Q: The target is a DUF6894 domain-containing protein from Methylobacteriaceae.

Target sequence: MPRFYFDVHDGVDICDEVGRELPDRAAVREEALGVAIKLLAAEAAEAKEMTLILTVRDQSGATPLKIRLVSQIEEG

Starting nanobody, numbered sequentially along the chain: QLQLVESGGGLVQAGGSMRLSCAASRNTYDATVGWHRQAPGKQRELVAKIYKDSEYEADSVKGRFTISRDNTKNTVYLQMNSLKVEDTAVYYCAALELQDAELYWGQGTQVTVSS

Modelled complex:
Amino acid sequence: MPRFYFDVHDGVDICDEVGRELPDRAAVREEALGVAIKLLAAEAAEAKEMTLILTVRDQSGATPLKIRLVSQIEEG
Amino acid sequence: QLQLVESGGGLVQAGGSMRLSCAASRNTYDATVGWHRQAPGKQRELVAKIYKDSEYEADSVKGRFTISRDNTKNTVYLQMNSLKVEDTAVYYCAALELQDAELYWGQGTQVTVSS
Repeated sequence: MPRFYFDVHDGVDICDEVGRELPDRAAVREEALGVAIKLLAAEAAEAKEMTLILTVRDQSGATPLKIRLVSQIEEG
Repeated sequence: QLQLVESGGGLVQAGGSMRLSCAASRNTYDATVGWHRQAPGKQRELVAKIYKDSEYEADSVKGRFTISRDNTKNTVYLQMNSLKVEDTAVYYCAALELQDAELYWGQGTQVTVSS
């Protein structure tokens, strides 16, 4: 199975050195989105704003998918 | 599983300096380690975080606080300079690992800045 790496920027630059084997682009999209949502949920409670960018990188170094999630809390 | 213990808090005069330590029960080089603080009556907020050599500092402390790491001691530090009364809070260490996406928290250490 092809191996994909999920690099994350959430204020710091996290380089995925482990990766995960995923069979196709649908599986990659599902897994990457799930990871990004889970990371945002862990981090977003303590900030009025945050941006999390997850970039999928394949074994050739190409980046077939990028996910940008934004949390913004406005208080009246 | 991952245990974090903060130390170094206490009483300091405004304008002073203090260094907090966060000792981890295992290597955290592959985790994001951050310092958070909660002042009385306020929400807890991220102050600074570090992943390997990538660092972030909140705007409210930028230029005054520096996060750093000593991997030989599994310890992350927060150097706090030019302290203000507004910096008075309980400071918590937290770690976030990419694979499980959960925050692990320490017990907190009190920092009190007197005028």

A: Every structure and effect described here comes from a computed model of the interface, not from measurement.

Q: True or false: the variant with binder substitutions S54D and L103W is predicted to bind about as well as the starting design.

A: False; it is predicted to bind better and becomes the template, the design that further substitutions build on. In CDR3, W103 keeps leucine's contact with target A42 and adds a hydrogen bond to its backbone. In CDR2, D54 retains serine's hydrogen bond to the backbone of target D13, although it brings like charges together. Binder L46 also gains a backbone hydrogen bond with target E46. The new bonds may explain the gain, but neither substitution is tested alone.

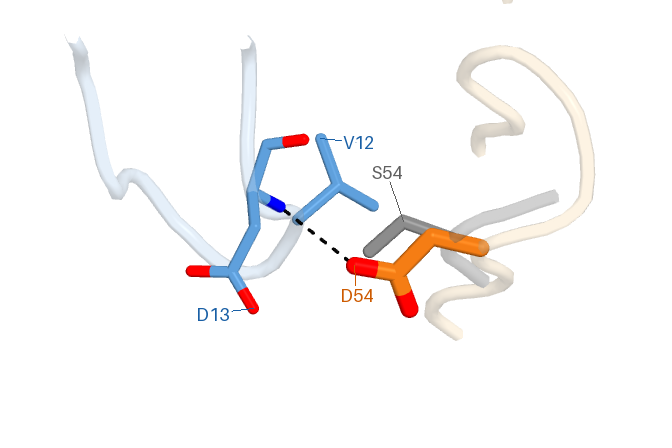
S54D beside target V12 and D13, with the old side chain gray, the new one orange and target residues blue. Dashes in these pictures mark polar contacts in a single prediction; the description keeps to bonds found in a majority of the models.

Q: Is the D100R variant predicted to bind worse than the template?

A: No, they're comparable, so D100 stays. Its backbone hydrogen-bonds to target K38, whereas arginine only grazes that residue. Binder L98 meanwhile picks up target L39.

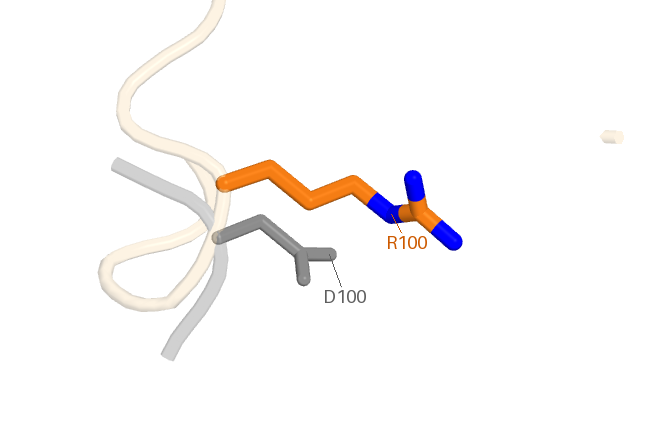
D100R, with no target residue near enough to draw.

Q: Would you expect K52G with D54S to destabilise the complex?

A: No, stability likely stays the same, and so does the template. Glycine gives up the salt bridge to target E17, while S54 still bonds to the backbone of target D13. That salt bridge seems dispensable, unless removing the repulsion between aspartates offsets its loss.

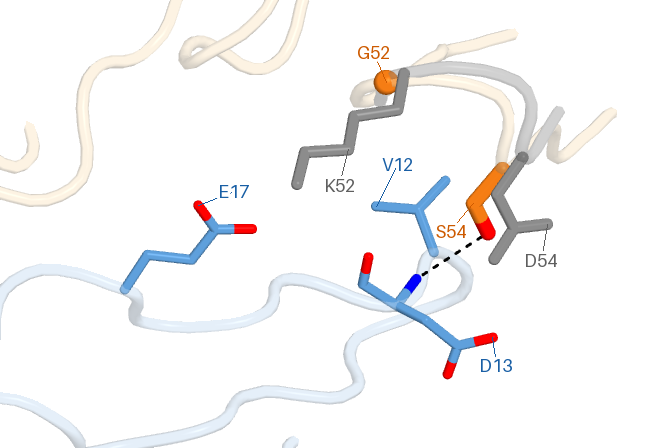
D54S and K52G with target V12, D13 and E17.

Q: Would K49L tighten or loosen the grip on the target?

A: Loosen it greatly, the model predicts, so K49 is kept. This lysine forms salt bridges with target D10 and E43, hydrogen-bonds to the D10 backbone and rests against V12. Leucine's side chain can form none of those polar links, a likely reason the variant cannot be placed reliably on the target.

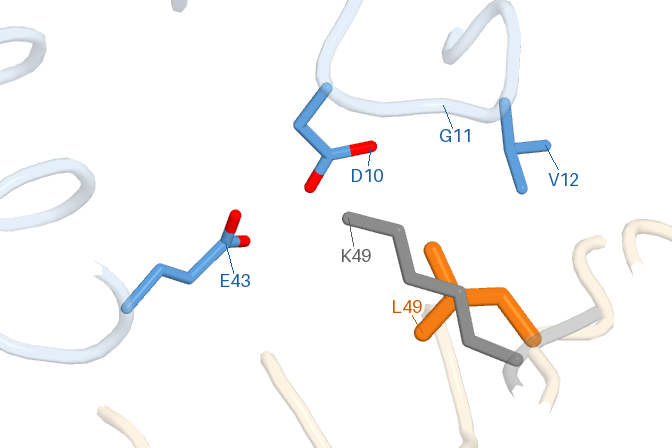
K49L with target D10, G11, V12 and E43.

Q: Tell me whether Y56K with D100N leaves binding better or worse.

A: Neither; predicted binding is about equal, and the template stands. K56 lies against target G11 as tyrosine does, and N100 keeps the hydrogen bond to target K38, which uses the binder's backbone and so need not depend on an acidic side chain.

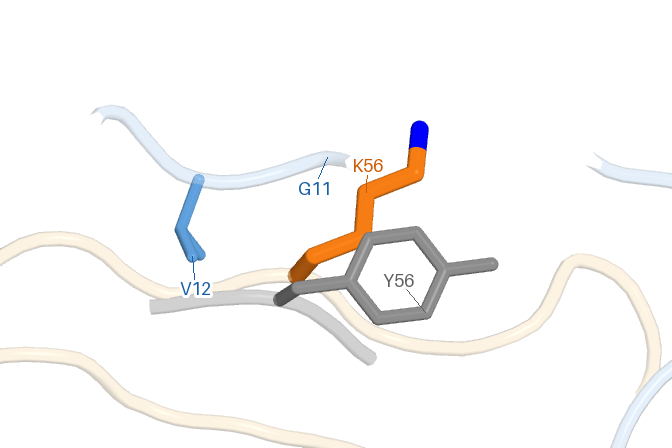
Y56K beside target G11 and V12.

Q: Claim: the L98F variant and the template bind about equally in the model. True or false?

A: False; the variant is predicted to bind better and becomes the template. Leucine at this CDR3 position touches only target D16, while phenylalanine also reaches V8, I14 and L39. Binder L96 loses its contact with target L39. The ring plausibly fits better into this hydrophobic patch between the target's strands and helix.

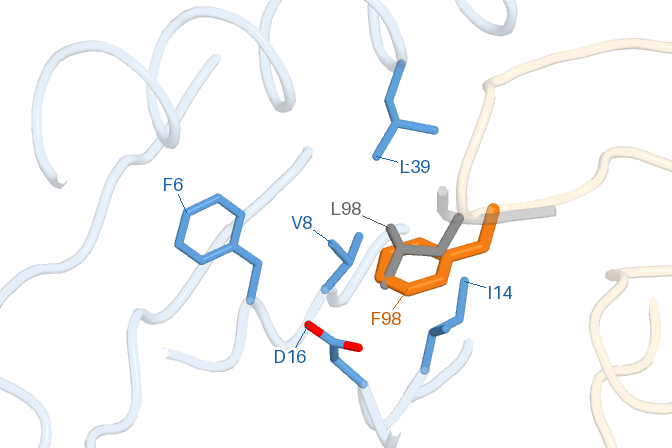
L98F among target F6, V8, I14, D16 and L39.

Q: Is the variant with T32F and W103K worse at binding than the template?

A: Yes, it is predicted to be far worse and is dropped. F32 in CDR1 settles against target I14, which threonine only brushes. K103 keeps the hydrogen bond to target A42 but loses tryptophan's packing there. Binder L46 also loses its bond to target E46, and binder K49 and Y51 lose some packing. The missing indole, the added bulk at 32 or both could be responsible.

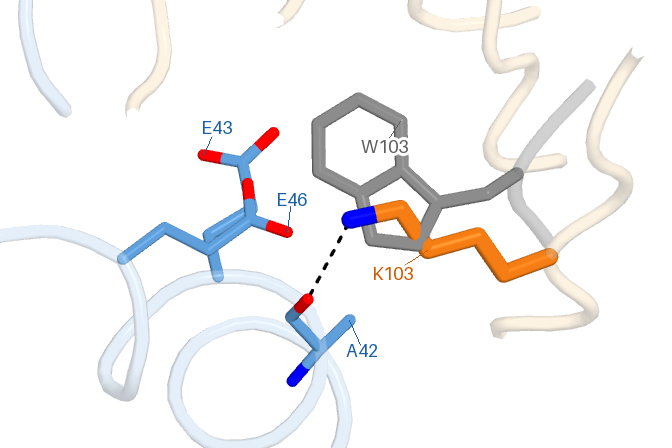
W103K with target A42, E43 and E46.

Q: Would you expect T32I with F98I to destabilise the complex?

A: No, stability is likely unchanged, and the template stays. Both isoleucines lean on target I14, but I98 lacks the ring's contacts with target V8, D16 and L39. Evidently that wider reach is not essential in this pairing.

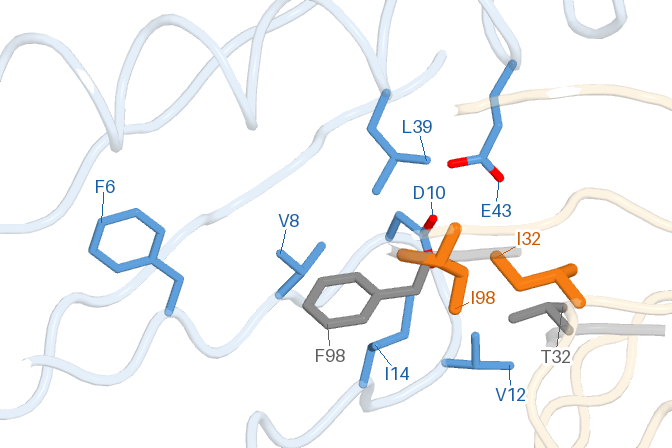
F98I and T32I with target F6, V8, D10, V12, I14, L39 and E43.

Q: Would T32S with F98L tighten or loosen the grip?

A: Loosen it, by prediction, so neither is adopted. S32 gains contact with target I14, and L98 still meets target V8, I14 and D16 but not L39. This agrees with the earlier preference for phenylalanine over leucine, though serine may contribute.

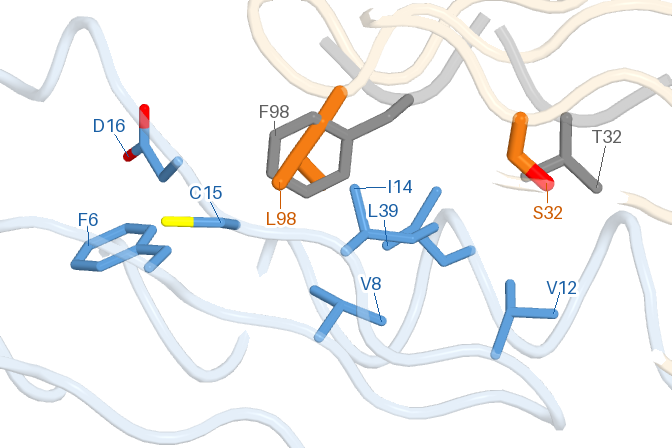
F98L and T32S with target F6, V8, V12, I14, C15, D16 and L39.

Q: Does F98I alone leave binding better or worse?

A: Neither; modelled binding looks about equal, and F98 remains. Isoleucine holds on to target I14 and L39 while giving up V8 and D16. An aromatic ring therefore seems unnecessary, and since leucine and isoleucine are the same size, shape probably matters more than bulk.

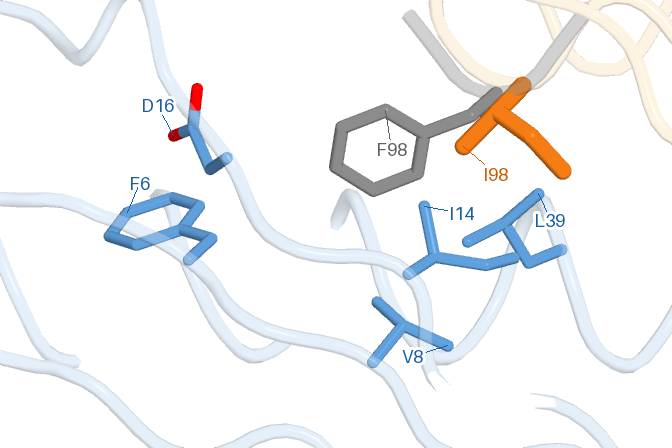
F98I among target F6, V8, I14, D16 and L39.

Q: True or false: combining Y29S, E55T, D100E and A101V leaves predicted binding about the same.

A: False; predicted binding improves, and all four enter the template. Position 29 has no lasting target contact either way, and 55 only skims target G11 and V12. E100 loses the backbone hydrogen bond to target K38, while V101 sits against target K38 and L39 as alanine does. Valine may cover that helix surface more fully, but the contacts do not explain the gain or single out a substitution.

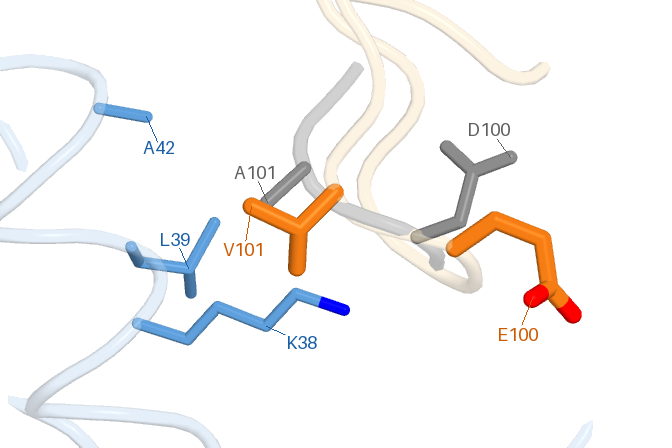
A101V and D100E with target K38, L39 and A42.

Q: Is the variant with K52H and E100Q a worse binder than the template?

A: No, the predictions are comparable, and the template is unchanged. Histidine loses the salt bridge to target E17, again at no apparent cost, and Q100 is as marginal to target K38 as glutamate.

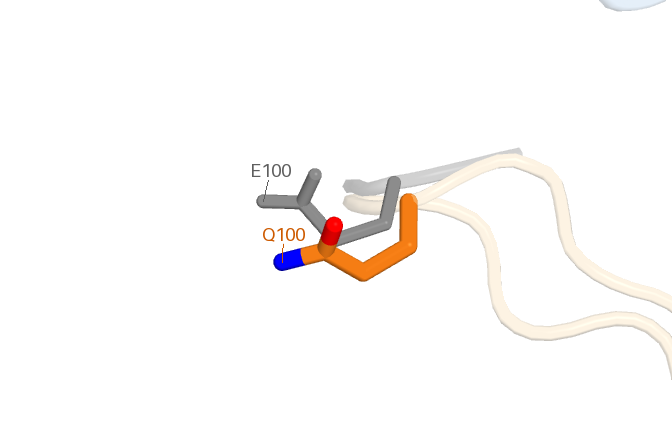
E100Q, with no target residue close enough to show.

Q: Would you expect T55R to destabilise the complex?

A: No, it is likely just as stable, and T55 stays. Both side chains hardly reach target G11 and V12, which may be why the added length and charge matter so little.

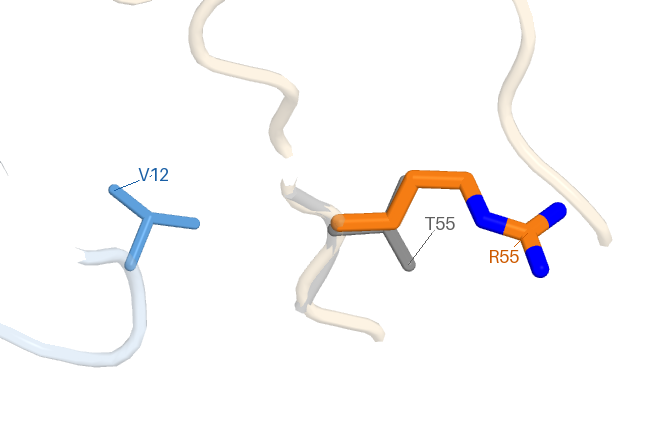
T55R near target V12.

Q: Would Y51D with V101G tighten or loosen the grip?

A: Loosen it sharply in the model, so both are set aside. In the template, Y51 lies across target V12, D13 and I14, and V101 covers target K38 and L39. The variant has no dependable bound structure. Presumably aspartate trades a broad packing surface for a charge repelled by target D13, while glycine removes packing on the helix, but their shares are unknown.

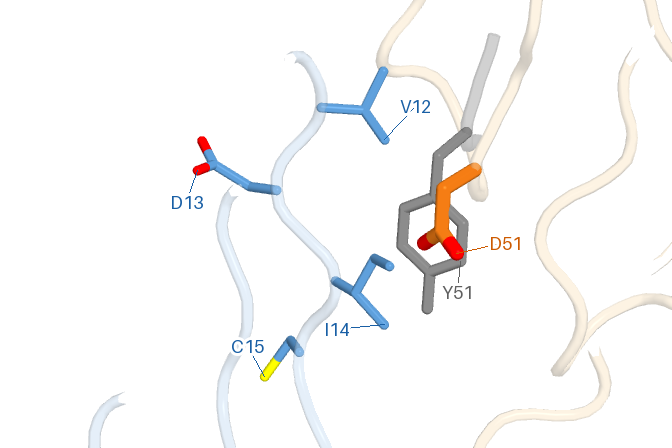
Y51D with target V12, D13, I14 and C15.

Q: Tell me whether K52R makes binding better or worse.

A: Neither; computed binding is about equal, so K52 remains. Arginine preserves the positive charge and the salt bridge with target E17.

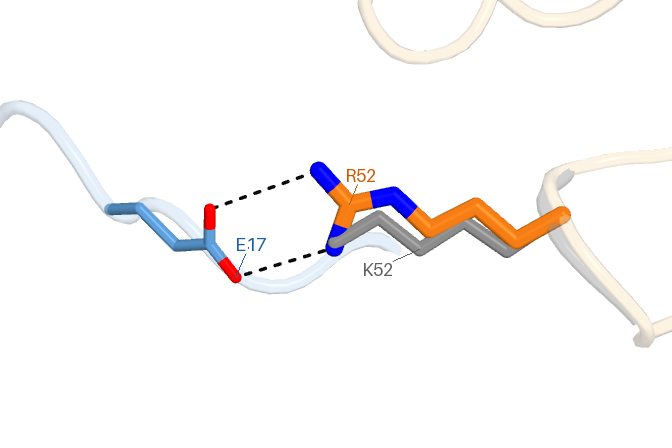
K52R beside target E17.

Q: Claim: a variant with K49Y, Y51V, Y56N and V101E matches the template in predicted binding. True or false?

A: False; it is predicted to bind far worse and is not kept. The model cannot settle on a placement, so only the old contacts offer clues. Y49 lacks the charge that pairs with target D10 and E43, V51 and N56 remove rings lying along target G11 to I14, and E101 puts a charge near target L39. Losing K49 might suffice, given K49L.

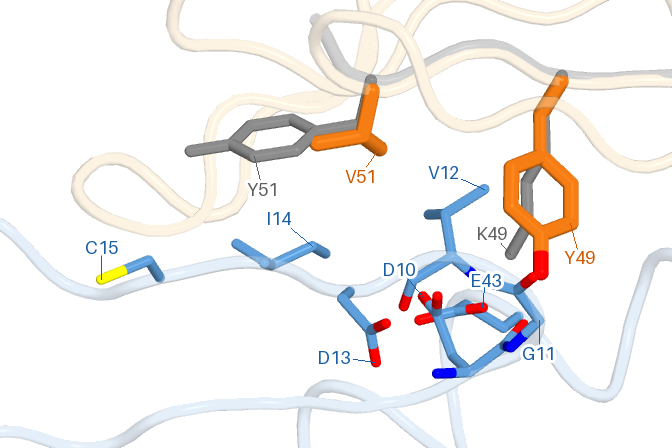
K49Y and Y51V laid onto the template's pose, with target D10 through C15 and E43.

Q: Is the variant with D54S and V101A worse at binding?

A: No, it is predicted to be comparable, and the template holds. S54 keeps the bond to the backbone of target D13, A101 still meets target K38 and L39, and binder E100 gains a backbone hydrogen bond to that lysine. Both substitutions restore starting residues, suggesting that neither D54 nor V101 alone accounts for the earlier gains.

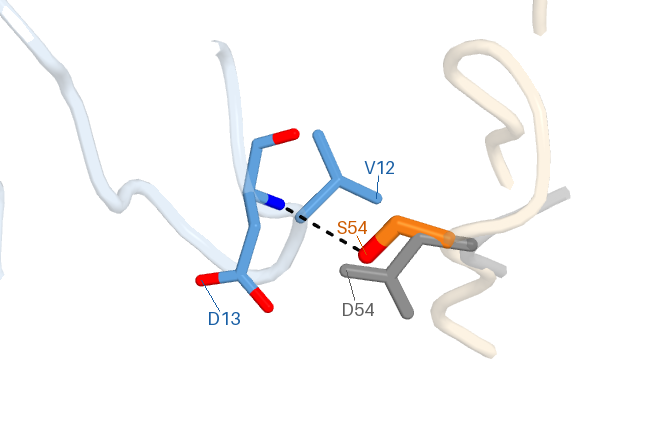
D54S with target V12 and D13.

Q: Would you expect T32L, Y51D, D54E and T55M together to destabilise the complex?

A: Yes, it is likely destabilised severely, and the variant is dropped. No trustworthy bound arrangement emerges. Binder T32 and T55 are peripheral in the template, whereas Y51 and D54 engage the strand around target D13. Y51D is a suspect, since it appears in another large loss, but it is never tested alone.

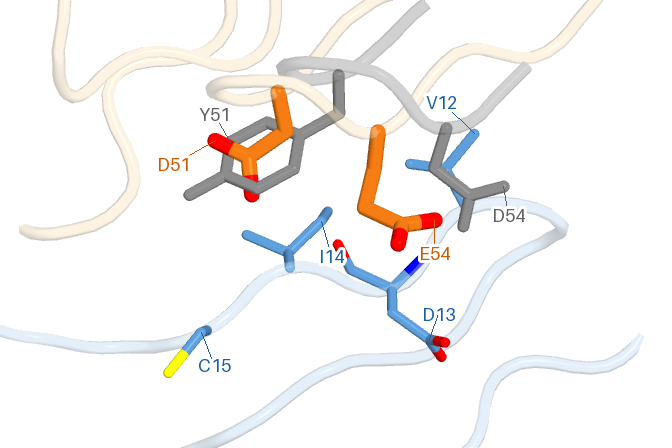
Y51D and D54E with target V12, D13, I14 and C15.

Q: Which design comes out best overall?

A: The template carrying Y29S, S54D, E55T, L98F, D100E, A101V and L103W. It is predicted to bind far better than the start, with a confidently modelled interface.

Its sequence: QLQLVESGGGLVQAGGSMRLSCAASRNTSDATVGWHRQAPGKQRELVAKIYKDDTYEADSVKGRFTISRDNTKNTVYLQMNSLKVEDTAVYYCAALEFQEVEWYWGQGTQVTVSS

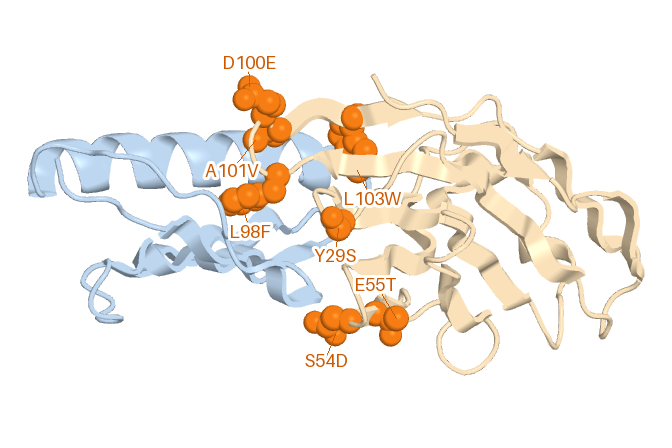
The whole final complex, target pale blue and binder pale orange, with side chains that differ from the start as orange spheres.

Q: What does this target want from a binder?

A: The predictions favor lysine at binder position 49, between target D10 and E43, and phenylalanine or isoleucine at 98, against target I14 and L39. With less certainty, because these positions only change alongside others, they favor tyrosine at 51 along target V12 to I14, tryptophan at 103 on target A42, and valine or alanine at 101 on target K38 and L39. Binder framework residues H36, R44, L46 and W105 hold target E46, though no variant tests them.

Binder positions 52, 55 and 100 tolerate varied side chains, and 54 accepts serine or aspartate. The predictions argue against removing the positive charge at 49 or using leucine at 98, and against combinations that replace the aromatic rings at 51 or 103 with small or charged residues.